# Side-chain swaps in a nanobody modelled against a nucleotidyl transferase domain

The target, a polymerase nucleotidyl transferase domain-containing protein from Hyphomicrobiales, had the sequence MTMRPSEALEMHRETIREILSRYPVSNPRVFGSVARGEDTEESDLDILVTPQPSLDYFELFRAQNEVGAAIGHSVDLRLDGEFSPRVLRRIQRDFTAL

The starting nanobody had the sequence QVQLQESGGGLVQPGGSLRLSCAASGSIVSDSNVGWYRQAPGKQREPVAISLVYGPTVYAEPVKGRFTISRDNAQNKVYLQMNSLKPEDTAVYYCWLFDLEDLKTSWGQGTQVTVSS

Computed backbone of the complex, before any changes:
Amino acid sequence: MTMRPSEALEMHRETIREILSRYPVSNPRVFGSVARGEDTEESDLDILVTPQPSLDYFELFRAQNEVGAAIGHSVDLRLDGEFSPRVLRRIQRDFTAL
Amino acid sequence: QVQLQESGGGLVQPGGSLRLSCAASGSIVSDSNVGWYRQAPGKQREPVAISLVYGPTVYAEPVKGRFTISRDNAQNKVYLQMNSLKPEDTAVYYCWLFDLEDLKTSWGQGTQVTVSS
Repeated sequence: MTMRPSEALEMHRETIREILSRYPVSNPRVFGSVARGEDTEESDLDILVTPQPSLDYFELFRAQNEVGAAIGHSVDLRLDGEFSPRVLRRIQRDFTAL
Repeated sequence: QVQLQESGGGLVQPGGSLRLSCAASGSIVSDSNVGWYRQAPGKQREPVAISLVYGPTVYAEPVKGRFTISRDNAQNKVYLQMNSLKPEDTAVYYCWLFDLEDLKTSWGQGTQVTVSS
């Protein structure tokens, strides 16, 4: 049974927070179609985090995989430094805190 | 609509080289984070090489020094040069793109790389 990533988020919010707390990231926020209320069963759960200086980029992919496995849905974990200031300001309008 | 089409996979002996190519349409490679993932039978898809627009290029530890990701912005393509190939590199390799304007992830259909004597 496939659920929408918005439903997976609501069901697993605490688990996502617990997993991310074990990585050198902070301030997890949801963006993209889930944050806009436009997600489908094929959508990713898009999460933006702020890296601590110690973050190994492959730790980011490990965190992404761990969250995805725990919630049974595709997750896309991104760093706020990956975006231009203009794009970051645009997605900030939609943010939903984790 | 973003489309990614990989090519360049095949059968190669250990120690050989392959160059994978990914042609993108519907997104501009120079404005996108791009990369290559791979999936071996019975395993999860894993990142191999990632090129960030605003950040470093990163490689999975098993491929450091052997694989090189690159871009051809004029032709809107992404490449993966794979040298000194080993049997454990056998997998389906997927082109990956995250469009920084549309905030959407796209995947290619995959190309098989088989390293066997």

The site had three parts. The target's helical aromatics Y57, F58 and F61 faced the binder's framework and CDR2. Its strand residue R78 and loop residues F31, E82, F83 and S84 met the CDR loops, and its helical R86 and R90 paired with CDR3.

Numbering is sequential along each chain, without an antibody scheme. All swaps were made in the binder, and each mutant was compared with its parent, the best design up to that point. The structures and binding changes described here were predicted computationally, not observed experimentally.

## 1. L100W and T105E

In CDR3, L100 rested on target F83, while T105 only grazed target D76. The mutant was a much poorer predicted binder, and no reliable complex was modelled. Tryptophan may have been too bulky, or glutamate may have been repelled by D76.

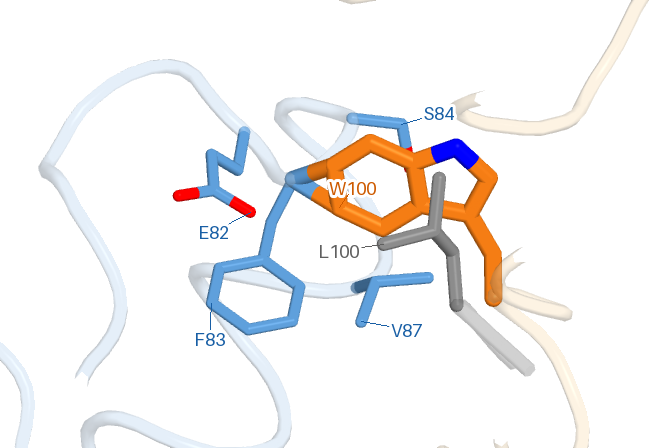
L100W near target E82, F83, S84 and V87, with the old side chain gray, the new one orange and target residues blue. Dashes in these pictures mark polar contacts in a single prediction; the description keeps to bonds found in a majority of the models.

## 2. Y54Q and L103Q

Y54 of CDR2 lay against target E82, F83 and S84, and L103 of CDR3 against target F31 and F83. Predicted binding was far weaker, with the binder's placement uncertain. A polar amide at 103 probably suited the two phenylalanines badly, although Y54Q could have contributed.

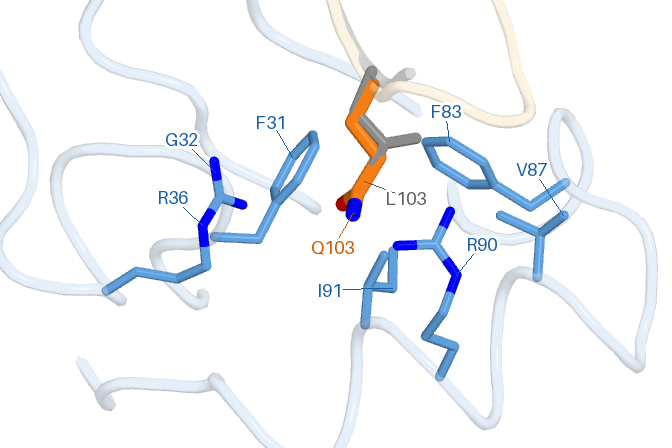
L103Q near target F31, F83, V87 and I91.

## 3. Y59D and E101R

Y59 of CDR2 brushed target F58. E101 of CDR3 formed salt bridges with target R86 and R90, and a backbone hydrogen bond to R90. Predicted binding weakened sharply, and no trustworthy pose emerged. Placing arginine beside these arginines plausibly turned attraction into repulsion.

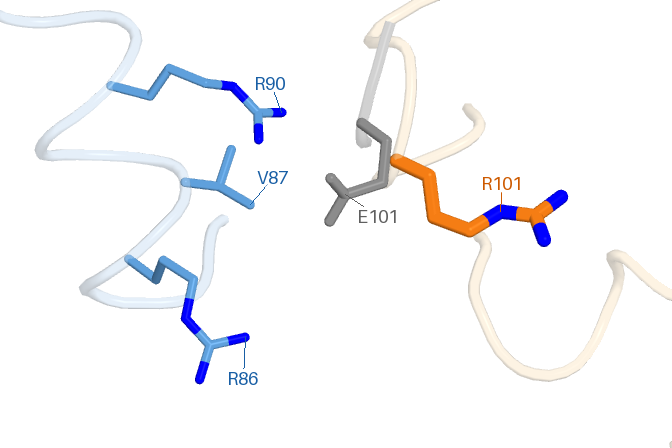
E101R near target R86, V87 and R90.

## 4. Y54K and L103I

These swaps again replaced the tyrosine on the target's E82–S84 loop and the leucine on its F31 and F83. The mutant was a better predicted binder and became the parent. K54 touched only target E82, whose charge may have favored lysine. I103 kept both phenylalanine contacts and reached target D46, while binder F98 gained target D76. Neither swap could be credited separately.

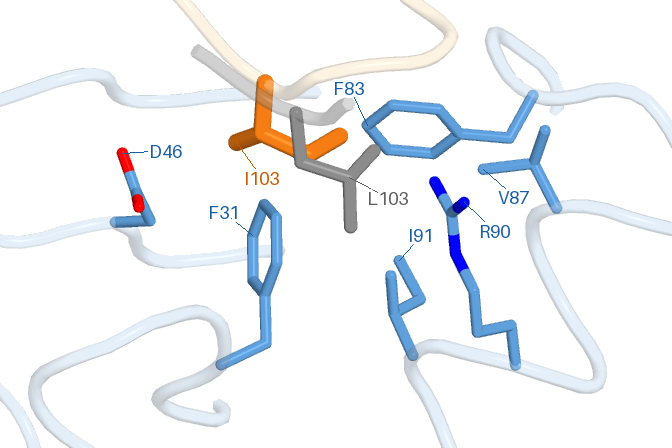
L103I near target F31, D46 and F83.

## 5. F98M and E101D

F98 of CDR3 lay against target D76, R78 and F83, and E101 paired with target R86 and R90. The result was a far poorer predicted binder without a dependable pose. Methionine lacked a flat ring to lay against R78, and aspartate may have kept the charge but lacked the reach.

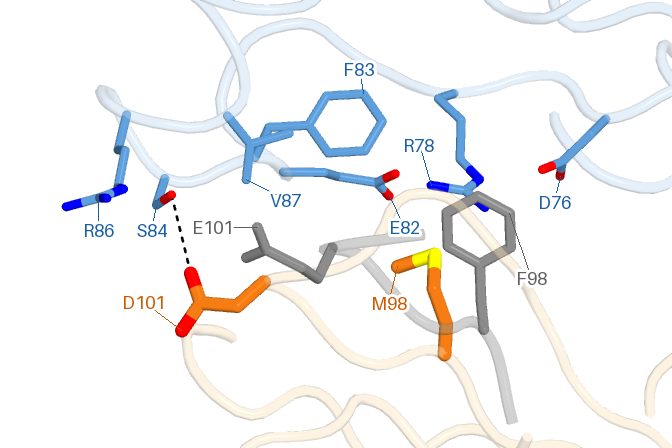
E101D and F98M near target D76, R78, F83 and R86.

## 6. Y59K and I103W

Y59 had only marginal contact with target F58, whereas I103 sat against target F31, D46 and F83. Predicted binding was much weaker, and the complex could not be modelled with confidence. The indole was perhaps too large for the space at 103.

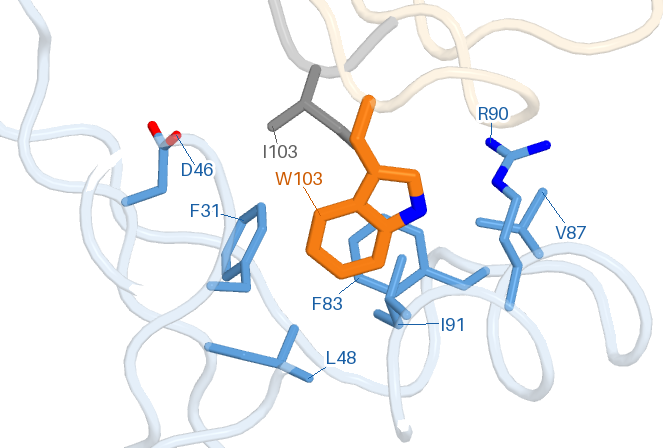
I103W near target F31, D46 and F83.

## 7. I50L and I103Y

I50 of CDR2 touched target Y57, and I103 occupied the patch around target F31 and F83. This mutant was also a much poorer predicted binder with no credible placement. A second aromatic at 103 reinforced the suspicion of a size limit, though I50L may have shared the blame.

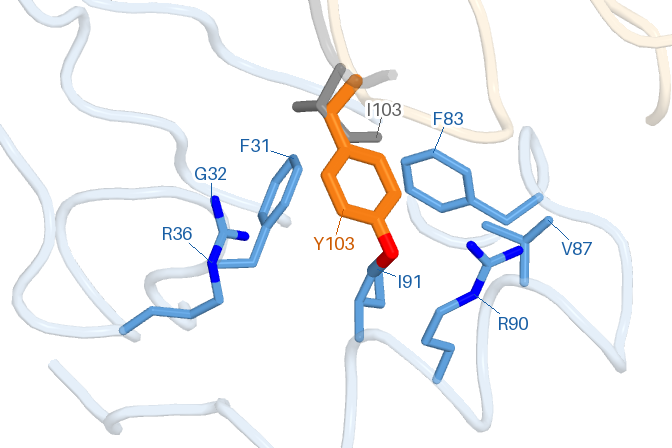
I103Y near target F31, F83, V87 and I91.

## 8. Y59S and L100S

Y59 skimmed target F58, and L100 contacted target E82 and F83. Predicted binding became far weaker. S59 made no lasting contact and S100 retained only F83. Binder T105 gained a hydrogen bond to target R78, but the contacts of binder F98 with target D76 and binder I103 with target D46 disappeared. Serine probably covered too little of F83.

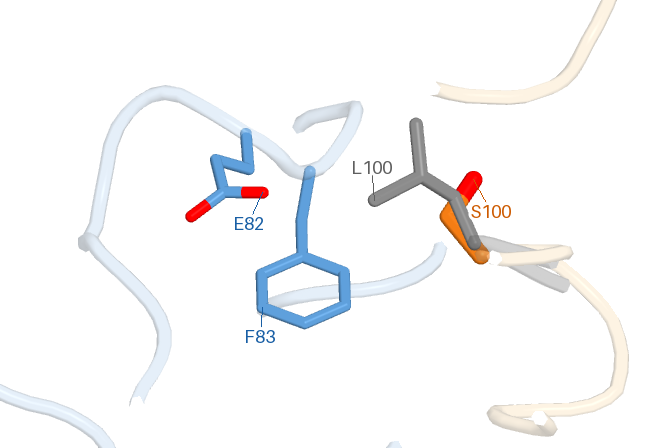
L100S near target E82 and F83.

## 9. L100P and I103V

L100 and I103 shared target F83, with L100 also touching target E82 and I103 target F31 and D46. The pair gave a much poorer predicted binder. Both new residues kept the aromatic contacts but lost the acidic neighbors. Smaller side chains may have loosened the packing, and proline may have strained CDR3.

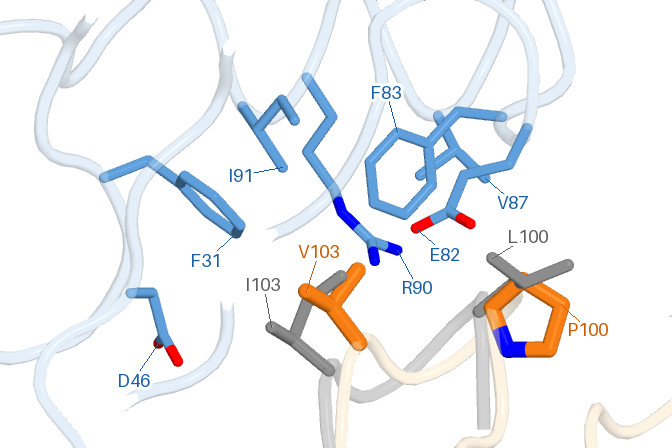
I103V and L100P near target F31, D46, E82 and F83.

## 10. L52H and F98Y

L52 of CDR2 scarcely reached target Y57 and E82, while F98 contacted target D76, R78 and F83. Predicted binding was stronger, and both swaps passed into the new parent. H52 packed against Y57, Y98 kept the old ring's contacts, and binder I103 exchanged target D46 for I91. Histidine may have fitted Y57 more closely, while tyrosine offered a hydroxyl to a charged surface.

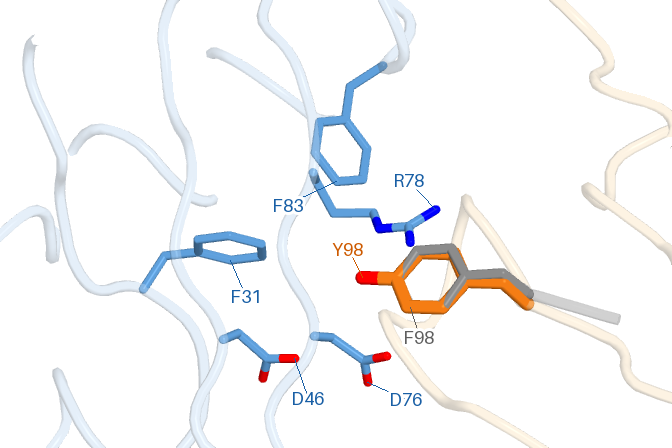
F98Y near target D76, R78 and F83.

## 11. Y59Q and Y98V

Y59 lay at the edge of target F58, and Y98 spanned target D76, R78 and F83. The mutant was a far poorer predicted binder, and its pose was unresolved. As with methionine, losing the ring at 98 was a plausible cause.

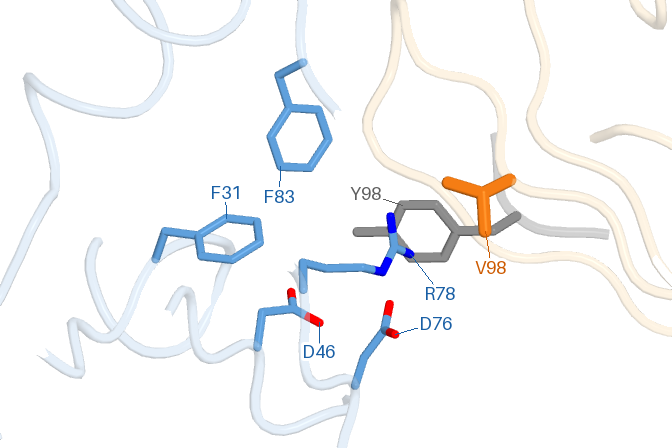
Y98V near target D76, R78 and F83.

## 12. G55L and V58A

In CDR2, G55 had no persistent target contact, and V58 touched target Y57 and F58. Predicted binding was far stronger, making this mutant the parent. The new leucine packed against target L55, Y57 and L79, while A58 kept only F58.

Binder Y37 now hydrogen-bonded to target Y57, binder P47 packed against that ring, and binder H52 hydrogen-bonded to target E82. CDR3 gave up some contacts: Y98 with target F83, I103 with target I91, and T105's hydrogen bond to target D76. Leucine probably filled a vacant hydrophobic patch, and alanine may have made room around Y57, but the swaps were never separated.

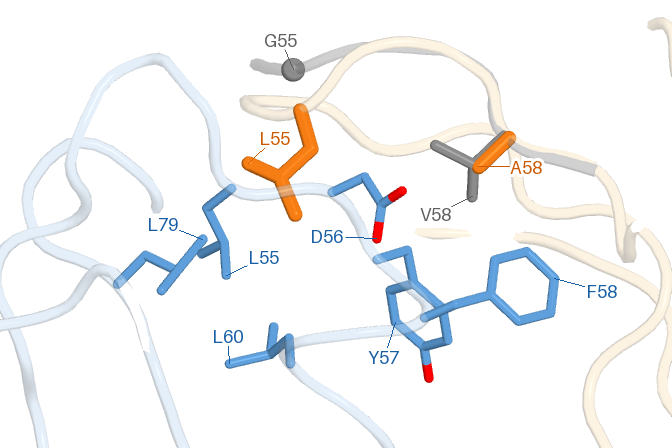
G55L and V58A near target L55, Y57, F58 and L79, with the old binder superposed on the new pose.

## 13. N33R and L55F

N33 of CDR1 hydrogen-bonded to target E82, and binder L55 touched target L55, Y57 and L79. Predicted binding was much weaker, and the pose moved. R33 touched Y57 and formed a salt bridge with E82, but approached the like charge of target R78. F55 traded target L55 for E82. The Y37, P47 and H52 interactions gained in mutant 12 vanished, suggesting that the larger residues had displaced the binder.

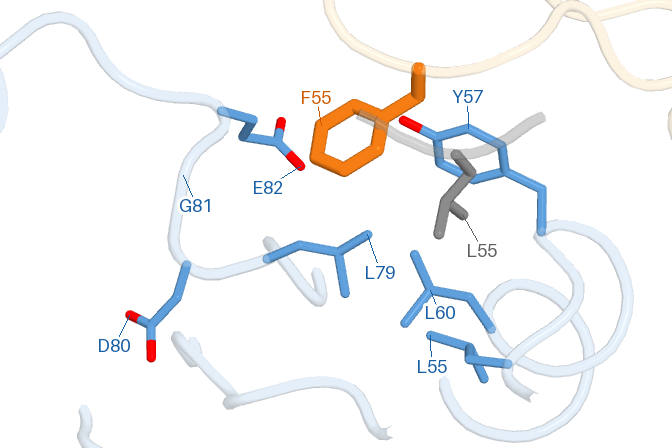
L55F near target L55, Y57, L79 and E82.

## 14. I50V and Y98K

I50 rested on target Y57, while Y98 hydrogen-bonded to target D76 and packed against it and R78. A much poorer predicted binder resulted. V50 still touched Y57, and K98 formed a salt bridge with D76 but lay close to the positive R78. Binder L100 and E101 gained hydrogen bonds to target S84, yet E101 lost its hold on target R90, and binder H52 exchanged packing on target E82 for L79. Repulsion from R78 may have shifted CDR3.

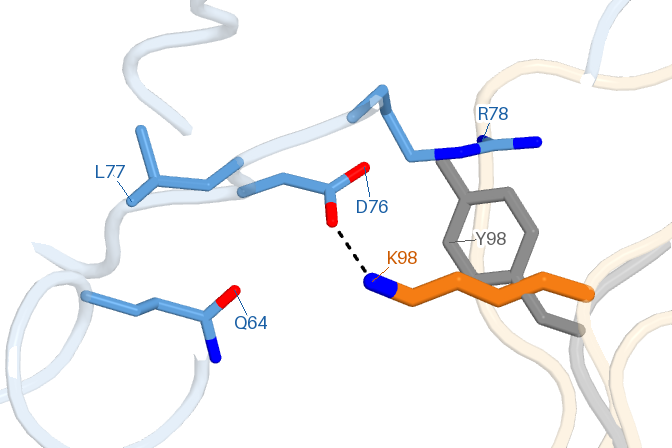
Y98K near target D76, L77 and R78.

## 15. I50L and Y59R

I50 contacted target Y57, and Y59 only fringed target F58. Predicted binding was again far weaker. The replacements made the same contacts, so these explained little. Elsewhere, binder L55 gained target E82 and binder Y98 regained target F83, but the Y37, P47 and H52 interactions from mutant 12 were lost. The swaps may have disturbed the seating around Y57.

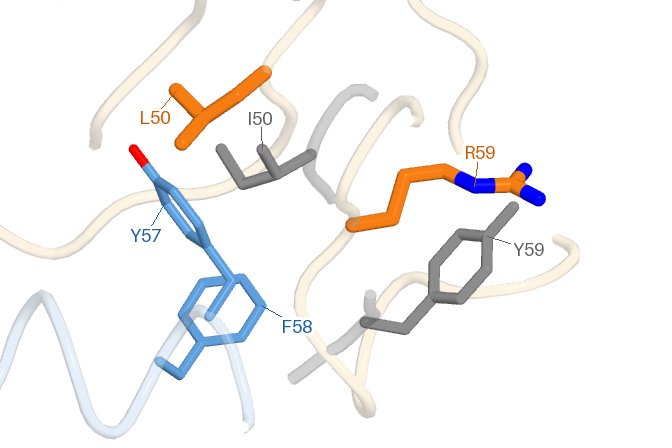
I50L and Y59R near target Y57 and F58.

## 16. Y98K and I103V

Y98 engaged target D76 and R78, and I103 lay against target F31, F83 and V87. The mutant was a poorer predicted binder. K98 again paired with D76 close to R78, and V103 lost V87. Binder H52 and L100 left target E82, gaining target L79 and S84 respectively. The loss was smaller than in mutant 14, suggesting that lysine was more costly alongside I50V than alongside I103V.

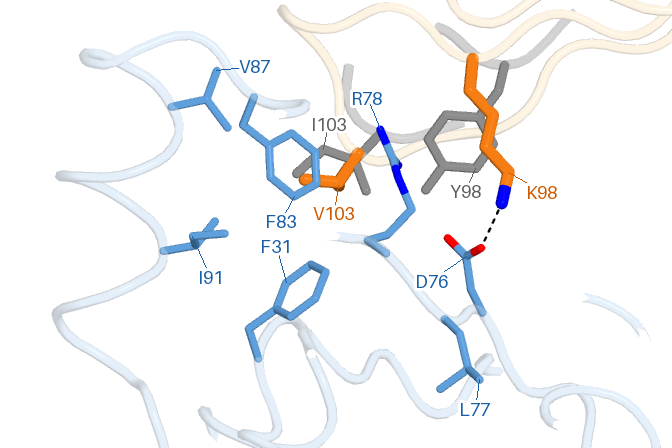
I103V and Y98K near target F31, D76, R78, F83 and V87.

## The best design and the target's preferences

Mutant 12 was the best design, a far better predicted binder than the start, with a confidently modelled interface. It carried L52H, Y54K, G55L, V58A, F98Y and L103I, giving the sequence QVQLQESGGGLVQPGGSLRLSCAASGSIVSDSNVGWYRQAPGKQREPVAISHVKLPTAYAEPVKGRFTISRDNAQNKVYLQMNSLKPEDTAVYYCWLYDLEDIKTSWGQGTQVTVSS

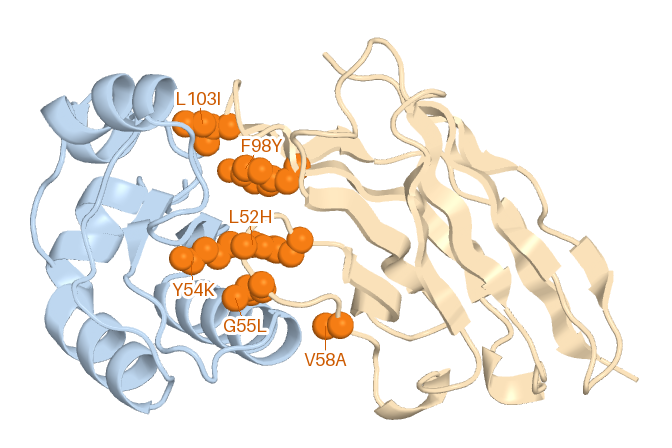
The whole final complex, with the target pale blue, the binder pale orange and side chains that differ from the start as orange spheres.

Because swaps came in pairs, preferences at single positions remained inferences. Around target Y57, F58 and F61, the predictions favored leucine at binder 55 together with alanine at 58, supported by Y37, P47 and I50. Near target E82 they favored the hydrogen bonds of binder N33 and H52. K54 was compatible and ended up against target G81.

In CDR3, they favored an aromatic ring at 98 against target D76 and R78, leucine at 100 and isoleucine at 103 on the hydrophobic patch around target F83, and glutamate at 101 for target R86 and R90.

The predictions disfavored positive charge near the target's arginines, even when it added a salt bridge, as well as a shorter acid at 101 and bulkier, smaller or polar residues at 100 and 103. They also argued for keeping binder I50 and Y59: every mutant altering either was a much poorer predicted binder, although Y59 hardly met the target.